# Tuning a nanobody against a Plasmodium berghei variant antigen

The target is a putative Cir/Yir/Bir variant antigen from the rodent malaria parasite Plasmodium berghei, possibly a single domain of it. The site is a mostly helical surface near the N-terminus, with hydrophobic side chains bordered by charged ones. None of these binders was made or assayed; all structures and outcomes are computed.

Target sequence: MDINISHMSKFYKLLKLLCDMDTSYNNENSSQALEHAKAFADEYQKLLNDDNNIDNSSYNKVLLVLSNYYNNFEKGRSYNGTSINLSP

Starting nanobody: QVQLQESGGGLVQAGGSLRLSCAASGSTSSILIMGWYRQAPGKEREFVAAIARRIPPIYADSVKGRFTISRDNAKNTVYLQMNSLKPEDTAVYYCAVFLRDDDDKPYWGQGTQVTVSS

Predicted complex (target, then binder):
């Protein structure tokens, strides 16, 4: 189950980063929220490019849901006038 | 250190419903994410649903619209309401939790069997 555990861990890492972004924003720590947003974007891009994920359509649909949650979270928020793009 | 106990599994006819529960005990103040996975005989464990505090729930495509995950933070308990059950939902269902400060390895429950007869 190592590959499945690894995929699950990466999926939960994205969700954890969304939670950390929300917490940092609610604590009015915009620099920390931006740090977590950058980490989310980096990890999301790694997962899009991961050869182990390329054939797993169910997993890729979960990644799409998480990206949509990120985009909705980013709406109406600013990190010193910067917004981080999740496009490939 | 978290201990997980699933309950609510059983035998049900296709089209029926079951509600699974997973109670967490131990060092529960750091639980960030709770979820459900399942493993059918001869198959790999697959994601079913997950929930965090302020983030909308996430579902596998195969269960979306039929299953609902919910969480009682005061009881540190996660639920999975399973409606419109199909024989392909037959599996051992595992509870999983991720802690805020741990690495990316979840704590797993022992599992509860769900069997859907056609």
């Amino acid at each position: 189950m190592d590959i499945n555990i690894s995929h699950m861990s990466k999926f939960y890492k994205l969700l954890k980063l969304l939670c950390d972004m929300d917490t940092s924003y609610n604590n009015e720590n915009s620099s920390q929220a931006l740090e977590h947003a950058k980490a989310f974007a980096d990890e999301y891009q790694k997962l899009l490019n991961d050869d182990n994920n390329i054939d797993n359509s169910s997993y890729n649909k979960v990644l799409l849901v998480l990206s949509n949650y990120y985009n909705n979270f980013e709406k109406g928020r600013s990190y010193n006038g910067t917004s981080i793009n999740l496009s490939p | 250190q978290v201990q997980l106990q699933e309950s609510g599994g059983g035998l049900v006819q296709a089209g029926g419903s079951l509600r699974l529960s997973c109670a967490a005990s131990g060092s529960t103040s750091s639980i960030l994410i709770m979820g459900w996975y399942r493993q059918a005989p001869g198959k790999e464990r697959e994601f079913v649903a997950a929930i965090a505090r302020r983030i909308p729930p996430i579902y596998a495509d195969s269960v979306k619209g039929r299953f609902t995950i919910s969480r009682d933070n005061a009881k540190n308990t996660v639920y999975l309401q399973m409606n419109s059950l199909k024989p392909e939902d037959t599996a051992v269902y595992y509870c999983a939790v991720f802690l805020r400060d741990d690495d990316d390895k979840p704590y797993w429950g022992q599992g509860t069997q769900v069997t859907v007869s056609s």

Numbering is sequential along each chain, with no antibody scheme. Every step mutated the parent sequence, meaning the best binder so far.

## Step 1. Positions 33 and 55

With I to W at position 33 and I to V at position 55, the binder was predicted to be a far weaker hit than the parent sequence. Its I33 in CDR1 had rested on target Y12 and L15, and its I55 in CDR2 on L15, L18, C19 and Y69. No reliable pose emerged, so crowding by tryptophan or lost reach with valine remained guesses.

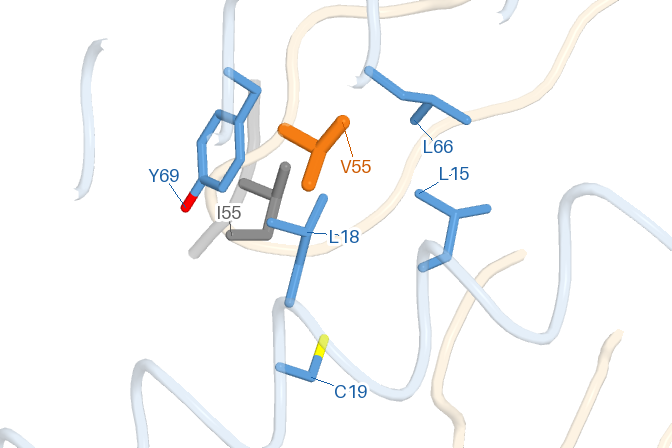
I to V at position 55 near target L15, L18 and Y69, with the old side chain gray, the new one orange and target residues blue. Throughout, dashed lines are the polar contacts of just the one model drawn; some don't hold up in repeat predictions, and the text doesn't count them.

## Step 2. Positions 58, 100 and 103

I to L at position 58, R to F at 100 and D to P at 103 left the binder much less sticky in the prediction. Binder I58 had lain against target L15, L66 and Y69, while R100 and D103 in CDR3 made little contact. The variant could not be placed with confidence, leaving the drop unexplained.

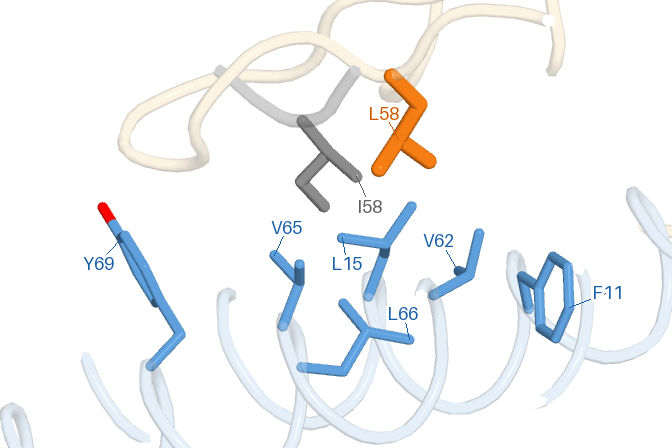
I to L at position 58 among target L15, L66 and Y69.

## Step 3. Positions 33, 54 and 103

For I to V at position 33, R to L at 54 and D to P at 103, predicted affinity increased, making this the parent sequence. The pose shifted. Binder V33 kept target Y12 but released L15, and L54 traded a salt bridge to D22 for packing on C19, D22 and Y69. Binder P103 met target Y12, K13 and K16, where aspartate had found no steady partner. Broader nonpolar contact may have helped, though no single mutation could be credited.

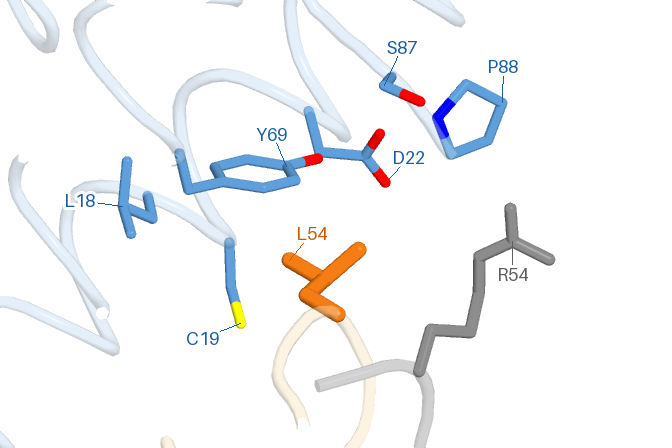
R to L at position 54 near target C19, D22 and Y69, with the old binder laid onto the new pose.

## Step 4. Positions 33, 54 and 104

The binder bearing V to I at position 33, L to R at 54 and D to E at 104 was modelled to engage about as tightly as the parent sequence, which was kept. Binder I33 regained target L15, and E104 preserved the salt bridge to K13. Binder R54 paired with target D22 while neighboring R53 lost that pairing. Since both reversions cost nothing overall here, the retained proline may have mattered in step 3.

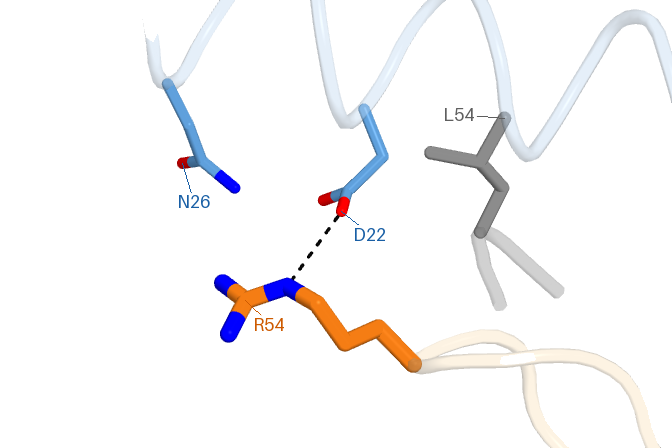
L to R at position 54 beside target D22 and N26, with the old binder superposed on the new pose.

## Step 5. Positions 58 and 98

When I to L at position 58 and F to Y at 98 were applied, predicted binding went up, and both were carried forward. Binder I58 had by now been packing only on target F11; leucine added V62 and V65, a suitably hydrophobic patch. Binder Y98 in CDR3 kept target Y12 but lost I5, which framework R45 picked up. Either mutation could have driven the gain.

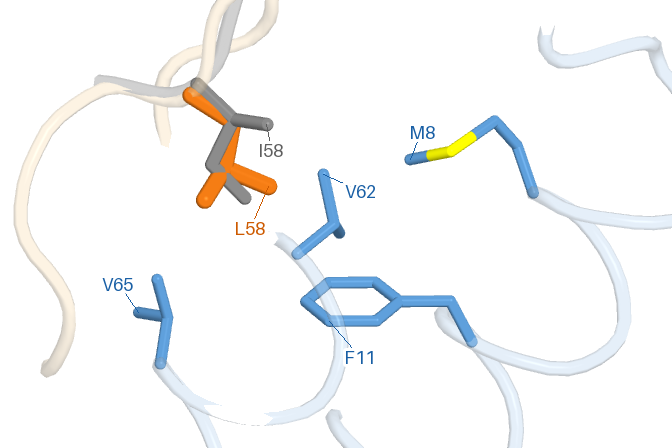
I to L at position 58 among target F11, V62 and V65.

## Step 6. Positions 32, 55 and 98

All told, the variant with L to P at position 32, I to F at 55 and Y to R at 98 was predicted to bind far more weakly. Binder L32 had covered target Y12, L15 and K16; I55 had covered F11, L15, V65 and Y69; and Y98 had met Y12. Disturbing three packing residues together may explain why no dependable complex appeared.

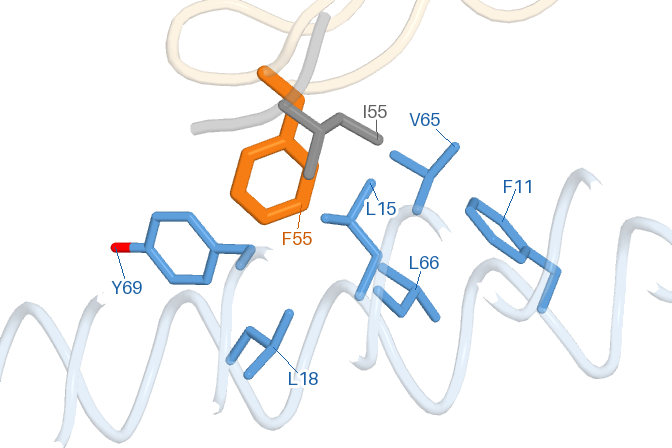
I to F at position 55 near target F11, L15 and V65, with the variant laid onto the earlier pose.

## Step 7. Positions 32, 54 and 55

L to V at position 32, L to I at 54 and I to M at 55 gave a much weaker predicted hit, with an uncertain pose. Binder L54 had spanned target L18, C19, D22 and Y69, beside the patch under I55. All three replacements stayed hydrophobic, suggesting that shape mattered too.

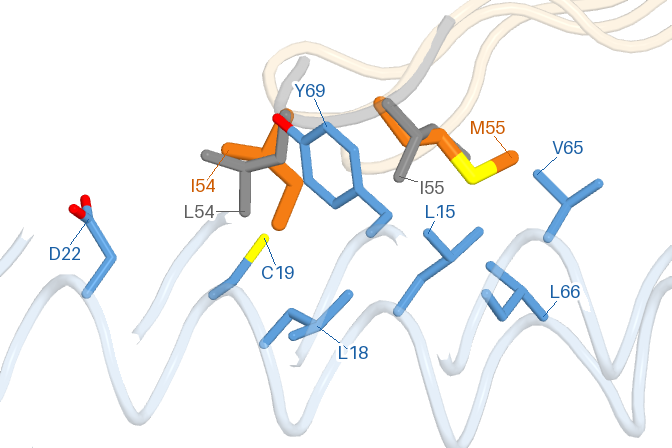
L to I at position 54 and I to M at 55 near target L15, L18 and Y69.

## Step 8. Positions 58 and 103

L to F at position 58 and P to E at 103 rendered the modelled binder far less sticky. No trustworthy pose resulted. The ring may have fitted poorly against target F11, V62 and V65, and glutamate, despite nearby target K13 and K16, may have been no substitute for proline's packing.

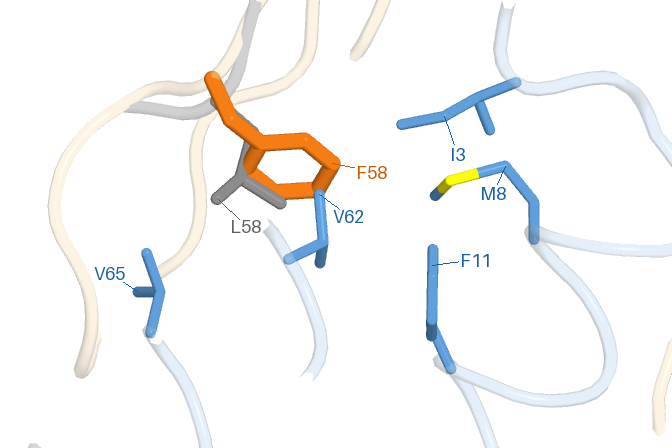
L to F at position 58 beside target F11, V62 and V65.

## Step 9. Positions 33 and 98

With V to F at position 33 and Y to I at 98, computed affinity decreased. Both residues still touched target Y12, and F33 added M8. The framework gained hydrogen bonds, but binder R53 lost target D22, I55 lost F11 and P56 lost V65. The larger ring may have eased CDR2 away from its seat.

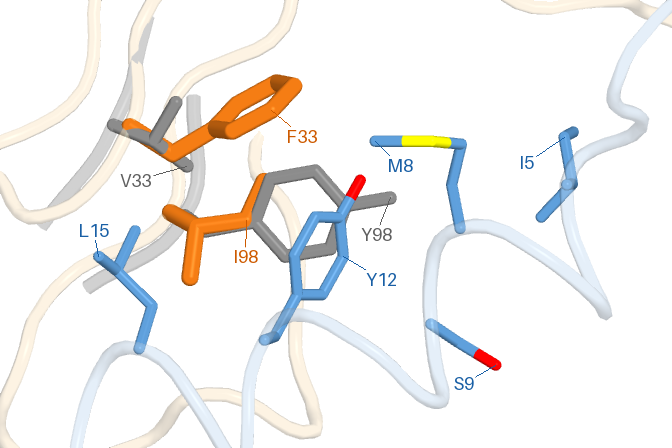
V to F at position 33 and Y to I at 98 around target M8 and Y12.

## Step 10. Positions 55 and 100

The binder bearing I to F at position 55 and R to A at 100 was expected to engage far less tightly. Binder F55 added target L66, but neighbors L54, P56 and L58 each lost a contact, hinting at crowding. Alanine also gave up the salt bridge from binder R100 to target D20 and its hydrogen bonds to C19 and T23.

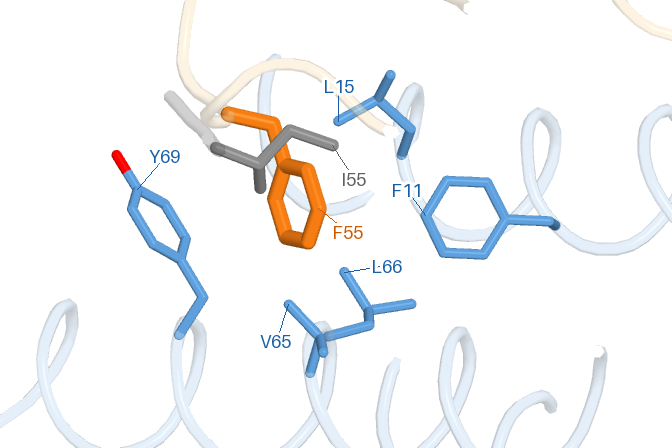
I to F at position 55 among target F11, L15, V65 and L66.

## Step 11. Positions 52 and 98

Once A to I at position 52 and Y to G at 98 were introduced, predicted binding fell steeply, and docking was inconclusive. Binder A52 in CDR2 had only grazed target L15, yet may have had no room to grow. Glycine removed the ring facing target Y12 and could have loosened CDR3.

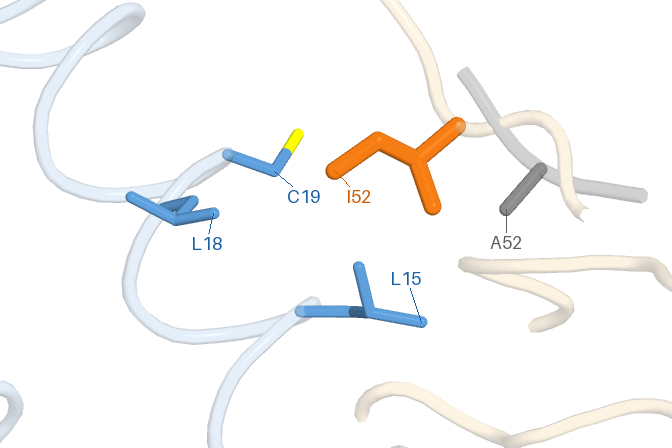
A to I at position 52 near target L15, L18 and C19.

## Step 12. Positions 32 and 98

Overall, L to R at position 32 with Y to F at 98 was predicted to bind much more weakly, without a credible pose. Phenylalanine had packed on target Y12 in earlier binders, so arginine was the likelier cause, bringing positive charge toward target L15 and K16.

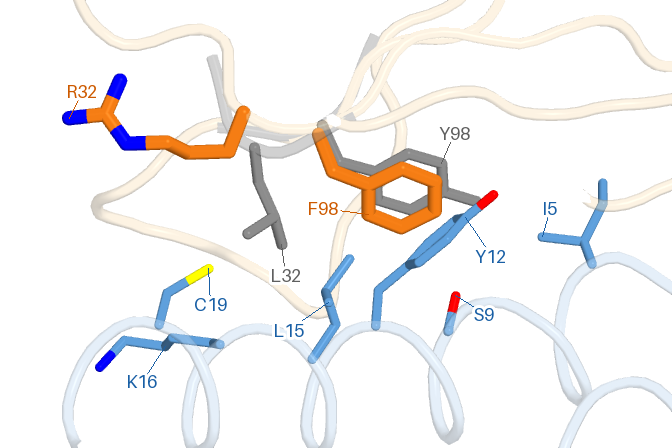
L to R at position 32 and Y to F at 98 near target Y12, L15 and K16, with the variant overlaid on the earlier pose.

## Step 13. Positions 54, 98 and 103

The binder with L to Y at position 54, Y to W at 98 and P to D at 103 was a far weaker predicted hit. In a shifted pose, its Y54 hydrogen-bonded to target D22 and its W98 reached M8. However, D103 lost proline's packing, and binder V33 left target Y12. The new contacts apparently did not compensate.

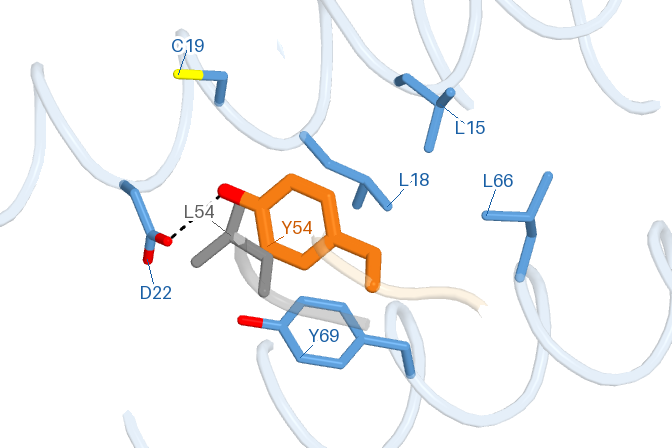
L to Y at position 54 beside target L18, D22 and Y69.

## Step 14. Positions 58 and 104

L to F at position 58 and D to W at 104 made the binder much less sticky in the model. Binder F58 exchanged target V65 for M8, and framework D61 lost packing on target S58. Binder W104 touched target S9 and K13 but could not retain the K13 salt bridge. Either change might have been costly.

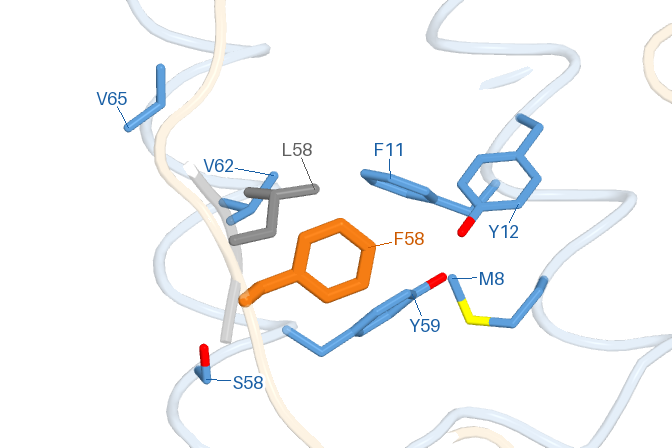
L to F at position 58 near target M8, F11 and V62.

## Step 15. Positions 58 and 100

For L to I at position 58 and R to F at 100, predicted affinity rose, giving a new parent sequence. Binder I58 kept target F11 and V65 but released V62. Binder F100 replaced arginine's polar bonds with packing on target K16 and C19, whose hydrocarbon chain and sulfur can suit an aromatic ring. That seemed the likelier benefit, although it was not isolated.

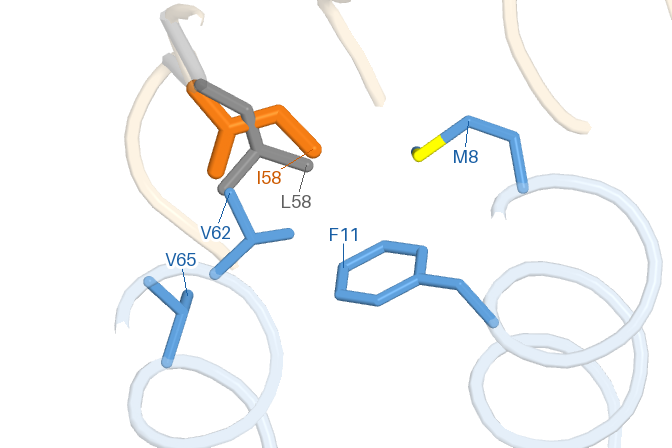
L to I at position 58 beside target F11, V62 and V65.

## Step 16. Positions 32, 54 and 104

The binder bearing L to M at position 32, L to K at 54 and D to S at 104 was modelled to engage far less tightly. Its M32 kept leucine's partners, and S104 made a backbone hydrogen bond to target S9. Binder K54 took over target D22 from R53 but abandoned L18 and C19, while P56 and I58 lost V65. Reduced CDR2 packing was a plausible cause.

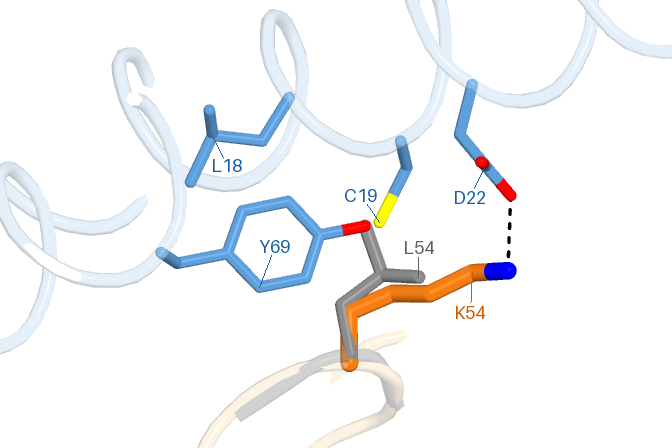
L to K at position 54 near target L18, C19 and D22.

## What the predictions favor

The best design came from step 15, with a confidently modelled interface and far stronger predicted binding than the start. It carried V33, L54, Y98, F100 and P103, with position 58 back at isoleucine.

Final nanobody: QVQLQESGGGLVQAGGSLRLSCAASGSTSSILVMGWYRQAPGKEREFVAAIARLIPPIYADSVKGRFTISRDNAKNTVYLQMNSLKPEDTAVYYCAVYLFDDPDKPYWGQGTQVTVSS

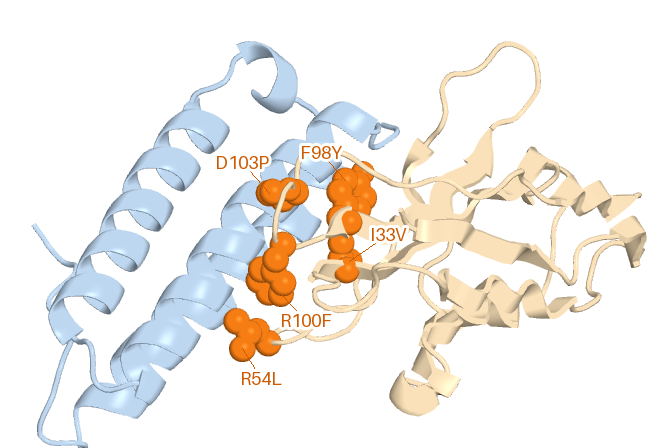
The final complex, target pale blue and binder pale orange, with side chains changed from the start as orange spheres.

Context mattered: each mutation from step 2 later appeared in an improved design. Because mutations always came in groups, single-position preferences remain inferences.

The predictions favor aliphatic CDR2 residues on the target's hydrophobic patch: L54 on L18, C19 and Y69, I55 on F11, L15, V65 and L66, and isoleucine or leucine at 58. Around target Y12 and K16, they favor binder L32, valine or isoleucine at 33, Y98, F100 and P103. Binder R53 and D61 supply flanking salt bridges to target D22 and K61, while framework Y37, F47 and W108 cover the target's N-terminal stretch.

They argue against aromatic rings at binder positions 33, 55 and 58, replacing L32, and exchanging P103 for an acid. Above all, they favor preserving fitted packing over adding bulk or another charge pair.